The target is 30S ribosomal protein S25e from Pyrodictium: MSERSGREYTAFVPESLYKRISKEIKKEKFVTPYMVAEKYNMTVSLAKQVLRRLEKEGIVELYAPNRRAPIYIIKS

The starting binder is a nanobody (VHH): QVQLQESGGGLVQPGGSLRLSCAASGSVSDEDPMGWYRQAPGKQREPVAISPSGVPPLYAEPVKGRFTISRDNAQNKVYLQMNSLKPEDTAVYYCWLINLDRGRFSWGQGTQVTVSS

This is the structural model for those sequences.
């Protein structure tokens, strides 16, 4: 395990982390995979998966489609 | 590589205005999303505004209606016009860019905005 100023999630997002993200993201107006990756210390690839799951659950909506940096808005 | 340099910060009274600028240099595209974060003392960095390609910009709720993000693609600059400033807006403001060709996220060094009477 290499020390790089903390631990990064690379394989999967634990359900407890997902629920925390789901709760906290509702306080925001918009979000990108880069914002999720930075705040919750995960890869951008996993952050994209989190956002797709949030979209499927109706918590976020795709605002600006983009292969590398989709921008979502939080549904109120 | 992309380098970002913020400017335009300063001390301003409540109700005042400031215009922040961010100059991007290097391999940038009009399609690269750009935006602004801010970080107040003792707080986490929070998003302020984002200017995606081809769609209207989005704003964080505390600044909506008071701040306007705009782009000058000919000069590779993004601006943040901040009106009706409040003490709560005091923070270091960071410009950022997502370089789509390389999949990289870049930030500037930040510019201090202080709103105080």
């Amino acid at each position: 395990m290499s020390e790089r100023s903390g631990r990064e999630y690379t394989a999967f997002v634990p359900e407890s982390l997902y629920k925390r993200i789901s709760k906290e993201i509702k306080k925001e107006k918009f979000v990108t995979p880069y914002m999720v990756a930075e705040k919750y210390n995960m890869t951008v690839s996993l952050a994209k998966q989190v956002l797709r799951r949030l979209e499927k659950e109706g918590i976020v909506e795709l605002y600006a489609p983009n292969r590398r940096a989709p921008i979502y808005i939080i549904k109120s | 590589q992309v380098q970002l340099q913020e400017s335009g910060g300063g001390l301003v009274q409540p109700g005042g205005s400031l215009r922040l600028s961010c100059a991007a240099s290097g391999s940038v595209s009009d399609e690269d999303p750009m935006g602004w974060y801010r970080q107040a003392p003792g707080k986490q960095r929070e998003p302020v505004a984002i200017s995606p390609s081809g769609v209207p910009p989005l704003y964080a709720e505390p600044v909506k209606g008071r701040f306007t993000i705009s782009r000058d693609n000919a000069q590779n600059k993004v601006y943040l016009q901040m009106n009706s400033l409040k003490p709560e807006d005091t923070a270091v403001y960071y410009c950022w860019l997502i370089n789509l060709d390389r999949g990289r996220f870049s930030w500037g060094q930040g510019t201090q905005v202080t709103v105080s009477s």

The site spans the target's loop residue F30, its helix residues Y34 and M35, its strand residues Y63, I71 and I73, and a loop carrying N66, R68 and A69. The nanobody's CDR2 lies against F30 and the strands, while CDR3 reaches Y34 and the R68 loop. Residues are numbered sequentially along each chain, without an antibody numbering scheme.

Every structure and binding effect here is a model's computed guess, presumably a sensible one, and none has been measured. Each design is built from and compared with the best so far, called the working design.

What does Y59F do in CDR2?

Prediction: affinity is essentially unchanged. The binder's Y59 only grazes the target's K29 and F30, and phenylalanine does the same. The tyrosine hydroxyl seems to contribute little, and the starting sequence remains the working design.

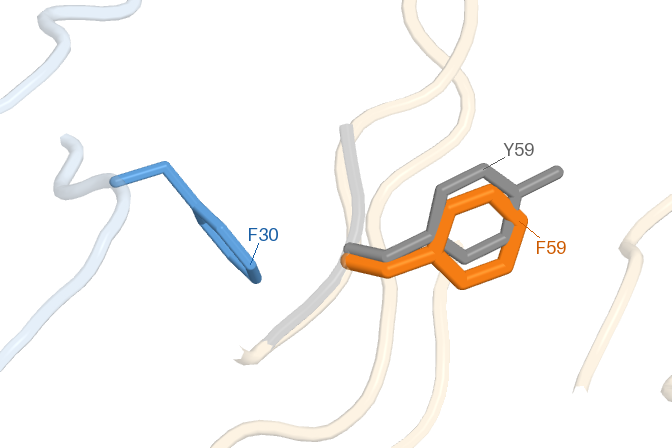
Y59F beside the target's F30, with the old side chain in gray, the new one in orange and the target in blue. Throughout, dashed lines are the polar contacts of just the one model drawn; the text follows the consensus of the predictions, so the two can differ.

What happens with I50E, also in CDR2?

Prediction: affinity decreases. The binder's I50 rests against the target's F30 and I71, both nonpolar, and with glutamate the model cannot settle on a pose. Burying a carboxylate there would mean stripping away its water without offering a partner charge, a likely reason for the loss. I50 stays.

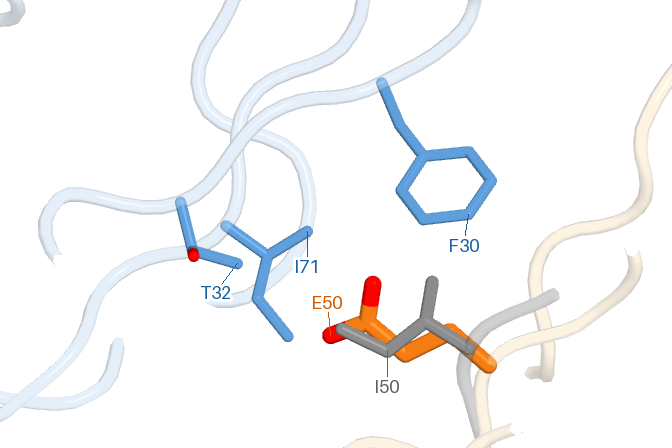
I50E with the target's F30, T32 and I71.

How does L58F+Y59V+I98P fare?

Prediction: this combination lowers affinity and is dropped. In the working design, CDR2's L58 nestles among the target's F30, Y63 and I73, Y59 sits at the margin, and CDR3's I98 leans on the target's Y34 and A69. The variant has no reliable pose. Both nonpolar patches are altered at once, so the loss cannot be assigned to any single substitution.

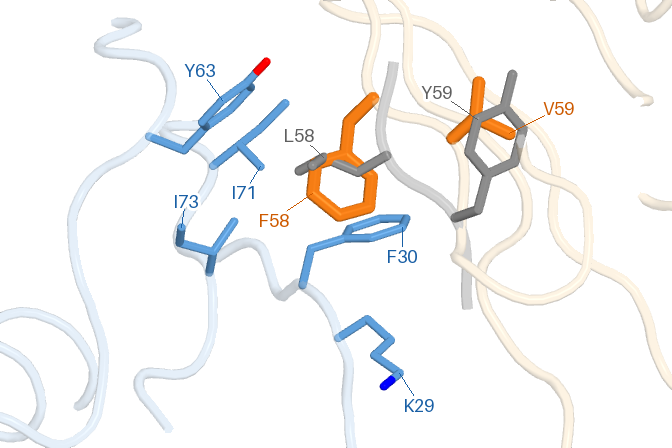
L58F and Y59V, from the combined design, with the target's K29, F30, Y63, I71 and I73.

What about D101W in CDR3?

Prediction: there is no appreciable change in affinity. The binder's D101 makes only glancing contact with the target's R68. Tryptophan could in principle stack against an arginine, but the modelled pose is too uncertain to say whether it does. The substitution is not kept.

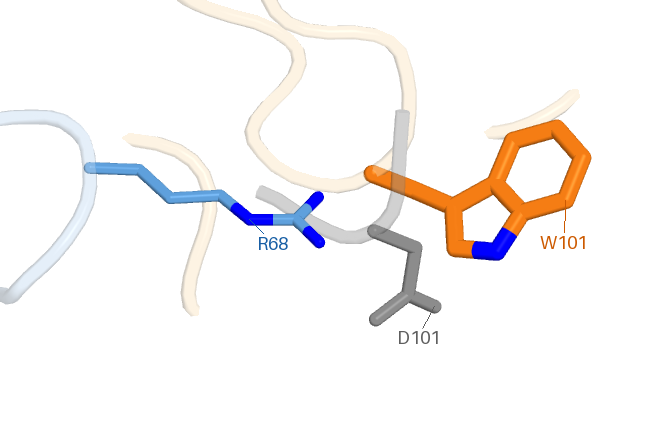
D101W next to the target's R68.

What is the effect of Y59H?

Prediction: affinity holds level. Histidine skims the target's K29 and F30 just as tyrosine does. Elsewhere, the binder's I98 picks up the target's T32 and its L100 settles against R68, with no net benefit. Position 59 appears indifferent to which of these rings it carries, and the working design is unchanged.

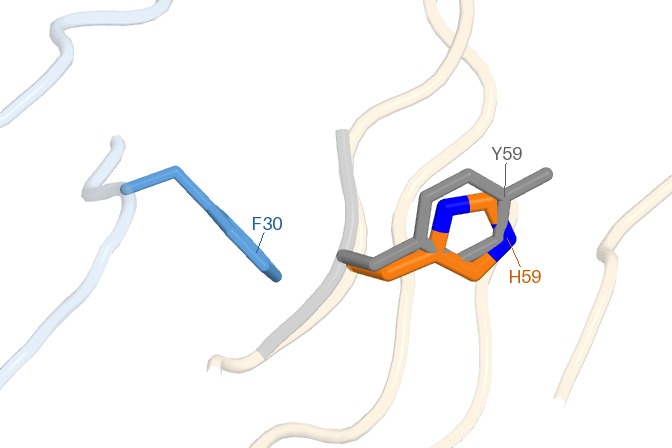
Y59H near the target's F30.

What does F105M do in CDR3?

Prediction: affinity increases, and this becomes the working design. Both the binder's old phenylalanine and its new methionine lie against the target's Y34. The contact differences are elsewhere: the binder's L100 now presses against the target's R68, and its framework K64 is no longer close to the like-charged K29 of the target.

A flexible methionine may fit beside Y34 more easily than a rigid ring, letting the nanobody sit more comfortably. The L100 contact alone is an unlikely explanation, since it also appears with Y59H.

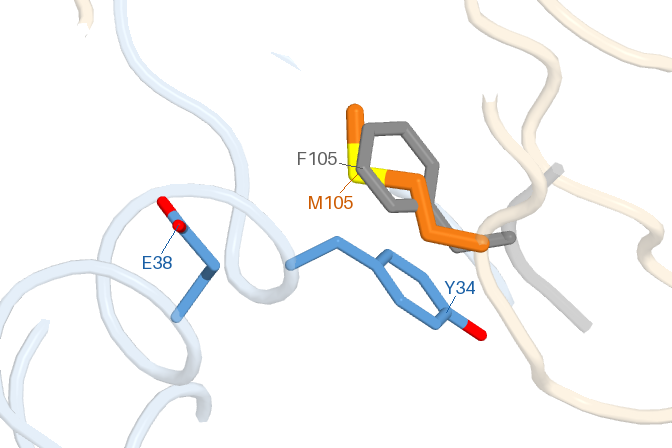
F105M with the target's Y34 and E38.

How does the interface respond to I50Y?

Prediction: affinity decreases sharply. Isoleucine's fit against the target's F30 and I71 gives way to a complex the model cannot place with confidence. Tyrosine is much bulkier and ends in a polar group. Together with I50E, this suggests a spot that needs a compact, nonpolar side chain, so the binder retains I50.

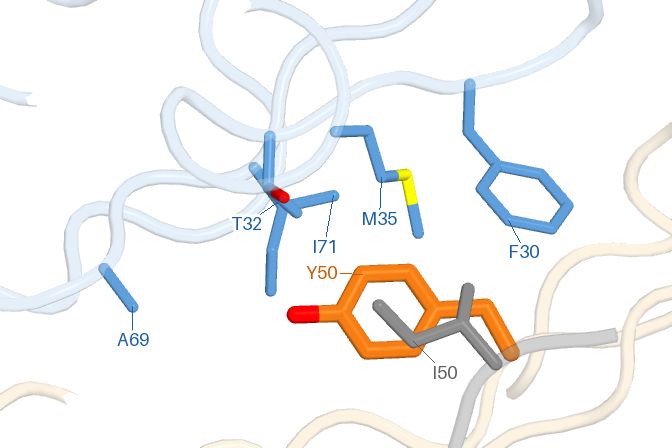
I50Y among the target's F30, T32, M35, A69 and I71.

What comes of G103D in CDR3?

Prediction: affinity stays about where it was. The binder's G103 only brushes the target's Y34 in the working design. Aspartate hydrogen-bonds to Y34, including through the backbone, and forms a salt bridge with the target's K48. Polar contacts must repay the cost of displacing water, and these may only break even. The design is not adopted.

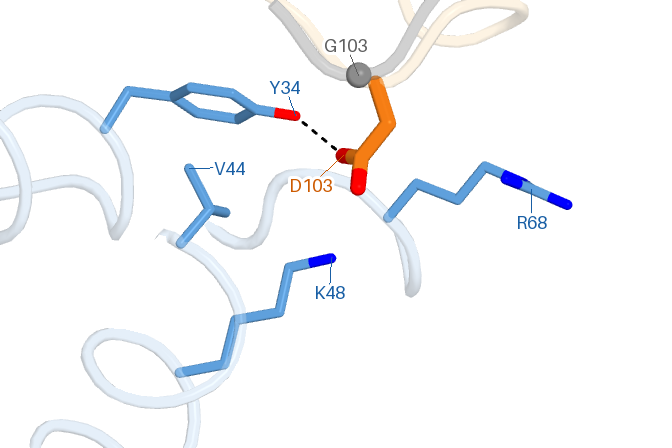
G103D with the target's Y34, V44, K48 and R68.

What does L58F do on its own?

Prediction: there is a large decrease in affinity. Leucine fits among the target's F30, Y63 and I73, whereas phenylalanine leaves the pose unresolved. Both are hydrophobic, so the trouble is probably the size and flatness of the ring. L58F could account for the earlier loss with L58F+Y59V+I98P, though that does not clear the other two substitutions. L58 stays.

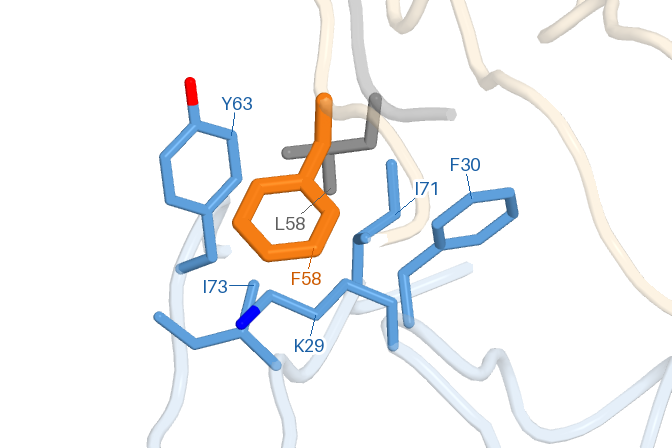
L58F with the target's K29, F30, Y63, I71 and I73.

What happens with V55M in CDR2?

Prediction: affinity barely moves. The binder's V55 touches the target's Y63, and the longer methionine keeps that contact while reaching the target's A64. The binder's I98 also meets the target's T32. This position seems to have room to spare but little to gain from filling it, and valine is retained.

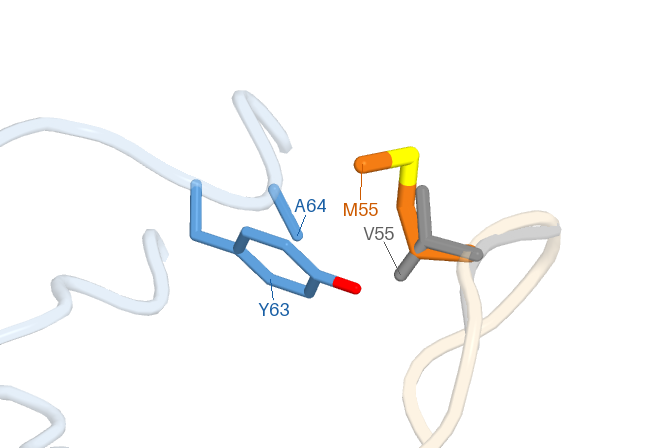
V55M beside the target's Y63 and A64.

How does L100P fare in CDR3?

Prediction: affinity rises, making this the new working design. The binder's L100 lies against the target's N66 and R68, with a backbone hydrogen bond to R68. Proline keeps only the packing with R68.

The gains come in CDR1. The binder's E31 makes a backbone hydrogen bond to the target's N66, its D32 forms a salt bridge with R68, and its P33 meets the target's A69. Meanwhile, the binder's framework R45 loses its salt bridge to the target's E38. A plausible reading is that the shorter, stiffer proline lets the nanobody shift and bring CDR1 onto the target's loop.

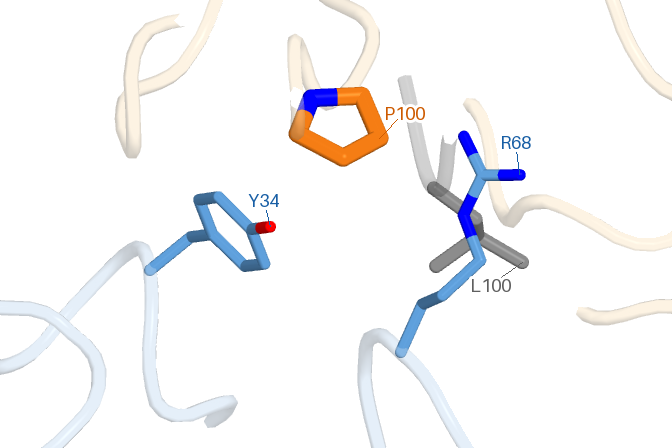
L100P with the target's Y34 and R68, the old binder laid onto the new pose.

What is the effect of L58Q?

Prediction: affinity falls steeply. Like leucine, glutamine contacts the target's F30, Y63 and I73, and it adds a hydrogen bond to Y63. Elsewhere, the binder's P52 and I98 gain contacts with the target's A64 and T32, respectively, while its E61 loses packing with the target's K29 and its M105 with M35.

The hydrogen bond probably cannot pay for putting an amide in a greasy pocket. With L58F, this implies that position 58 needs both a suitable shape and nonpolar character. Leucine is kept.

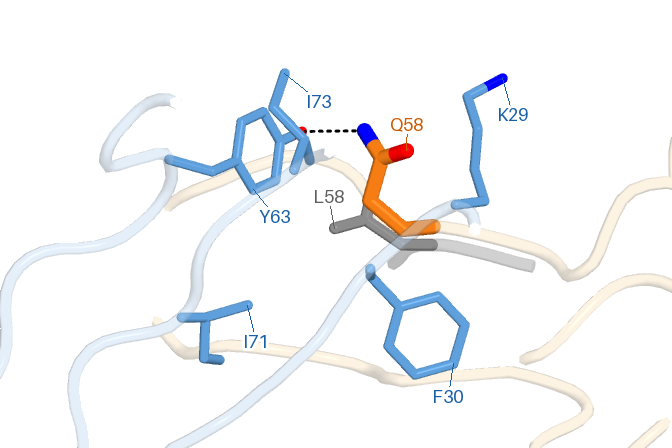
L58Q with the target's K29, F30, Y63, I71 and I73.

What does L58F do now that P100 is in place?

Prediction: affinity again decreases by a wide margin. Leucine's contacts with the target's F30, Y63 and I73 are replaced by an uncertain pose. The arrangement that comes with P100 apparently makes no more room for a ring, and the working design stands.

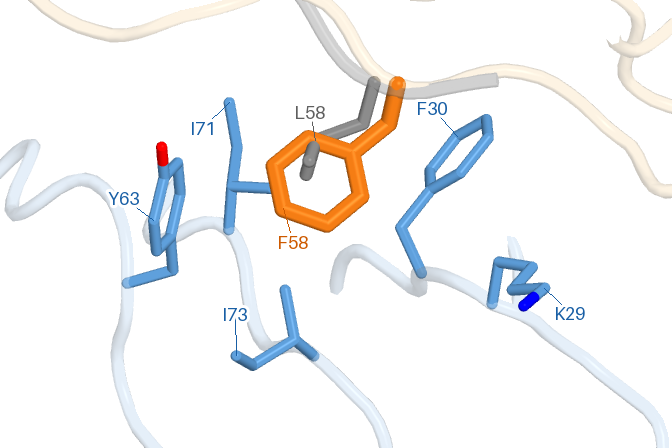
L58F in the P100 background, with the target's K29, F30, Y63, I71 and I73.

How does Y59F+R102E+G103D fare?

Prediction: affinity increases, and all three substitutions enter the working design. The binder's F59 remains at the fringe of the target's K29 and F30. Its R102 has no consistent partner, while E102 lightly touches the target's E3 and R4. Where G103 merely skims the target's Y34 and V44, D103 makes a backbone hydrogen bond to the target's R7, hydrogen-bonds to the backbone of V44 and packs against that valine.

The binder's I98 also gains the target's R68, and its R104 lies against the target's R7 despite their like charges. A more acidic CDR3 may suit a surface bearing R4, R7 and R68. Still, no substitution can take the credit: Y59F and G103D are each neutral alone in earlier backgrounds, and R102E is not tested by itself.

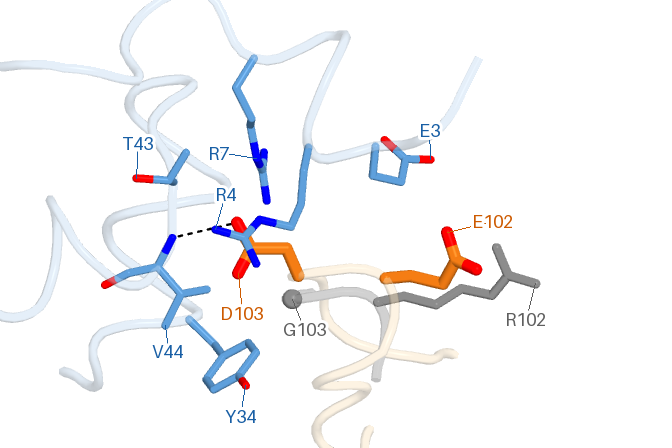
G103D and R102E, from the combined design, with the target's E3, R4, R7, Y34, T43 and V44.

What about P57K in CDR2?

Prediction: affinity goes down. Proline and lysine both make only marginal contact with the target's Y63, so the contacts do not explain the result. The binder's P57 lies between P56, which makes a backbone hydrogen bond to the target's Y63, and the pocket-filling L58. Its ring may hold those neighbors in position, and it is retained.

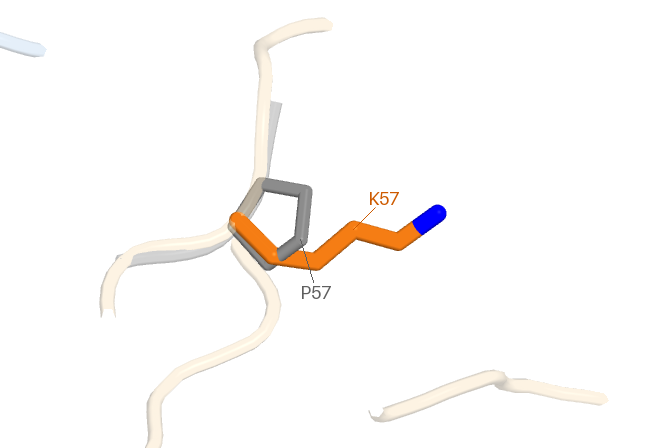
P57K, with no target residue near enough to be drawn.

What comes of I50L+N99S+R104N?

Prediction: a large drop in affinity rules this design out. In CDR2, L50 keeps isoleucine's contacts with the target's F30 and I71. In CDR3, N99S trades a faint contact with the target's Y34 for one with R68. R104N removes both the like-charge pairing and the packing with the target's R7, leaving asparagine just within reach of Y34. The binder's P100 also loses its packing with R68.

The loss could come from a loosened CDR3, from leucine's different branching at position 50, or from both. This design cannot separate them.

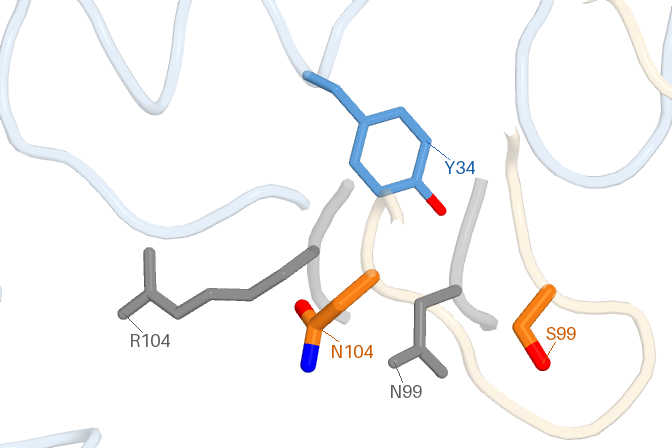
R104N and N99S, from the combined design, with the target's Y34 and the old binder laid onto the new pose.

What happens with P57M?

Prediction: affinity decreases. Proline's slight touch on the target's Y63 disappears, and methionine finds no regular partner, although the binder's M105 gains contact with the target's E38. Since an uncharged replacement also fares worse, the loss of proline's backbone constraint looks a likelier cause than lysine's charge. P57 stays.

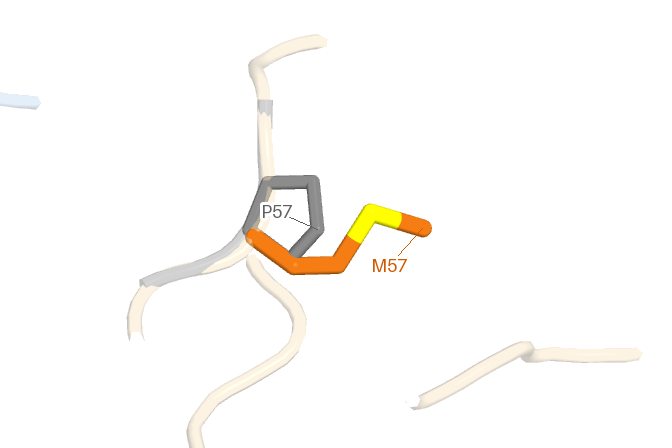
P57M, with no target residue close enough to appear.

What does D103Y do?

Prediction: affinity decreases substantially. The binder's D103 hydrogen-bonds with the target's R7 and V44 and sits snugly against V44, whereas tyrosine only grazes the target's Y34 and V44. The binder's R104 comes away from R7, and its I98 exchanges the target's R68 for T32.

Aspartate seems to organize this part of CDR3 in a way a bulky ring cannot, so it is kept. Its earlier tie with glycine suggests that its value may depend on the surrounding sequence.

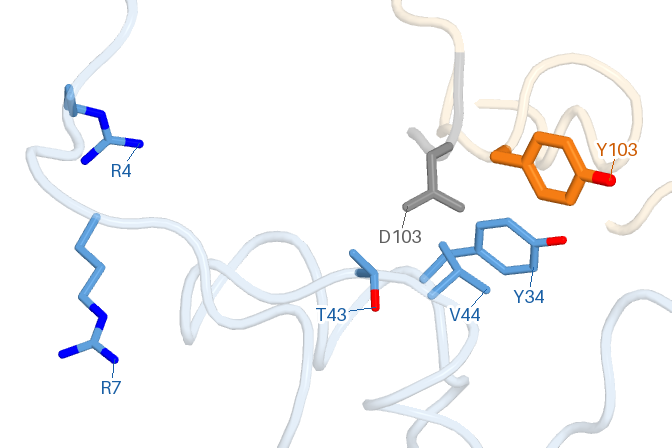
D103Y with the target's R4, R7, Y34, T43 and V44.

How does P57I fare?

Prediction: affinity is much lower, and the substitution is discarded. Isoleucine has the same fleeting contact with the target's Y63 as proline, so the contacts again offer no explanation. Charged, flexible and branched replacements all lose ground here, consistent with P57 shaping the binder's CDR2 backbone.

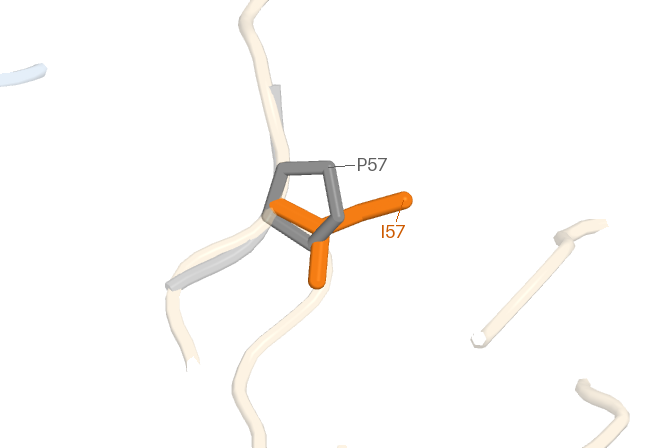
P57I, with no target residue within drawing range.

The best design overall carries Y59F+L100P+R102E+G103D+F105M. Its predicted affinity is far higher than that of the starting nanobody, and its interface is modelled with confidence.

Its sequence is: QVQLQESGGGLVQPGGSLRLSCAASGSVSDEDPMGWYRQAPGKQREPVAISPSGVPPLFAEPVKGRFTISRDNAQNKVYLQMNSLKPEDTAVYYCWLINPDEDRMSWGQGTQVTVSS

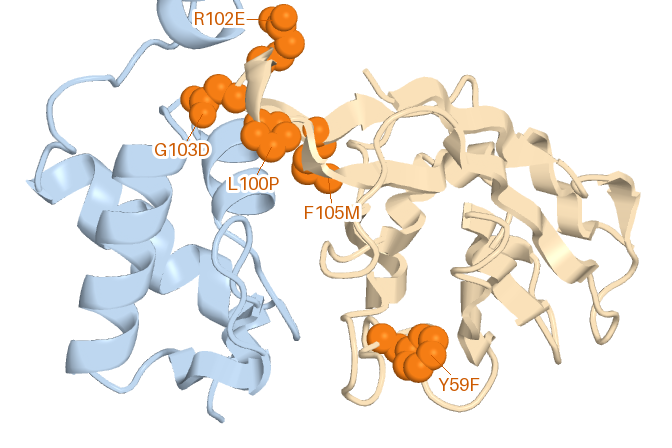
The final complex, with the target in pale blue, the binder in pale orange and the side chains that differ from the start as orange spheres.

So what does this target want from a binder? The predictions favor medium-sized aliphatic side chains against its F30, Y63, I71 and I73, supplied here by the binder's I50 and L58. Proline is preferred at binder position 57, probably for loop shape, while positions 55 and 59 tolerate the single substitutions tried.

In CDR3, the predictions favor methionine at 105 against the target's Y34 and M35, with I98 alongside on Y34, R68 and A69. They favor proline at 100, which comes with CDR1 contacts to the target's N66, R68 and A69. Aspartate at 103 suits the target's R7 and V44, in a loop that also carries E102 and R104, whose individual contributions are unresolved.

The substitutions to avoid, on these predictions, are aromatic or polar side chains at binder positions 50 and 58, replacement of P57, and a bulky ring at 103. An added hydrogen bond or salt bridge does not by itself raise predicted affinity, least of all when it puts a polar group in the target's nonpolar pocket.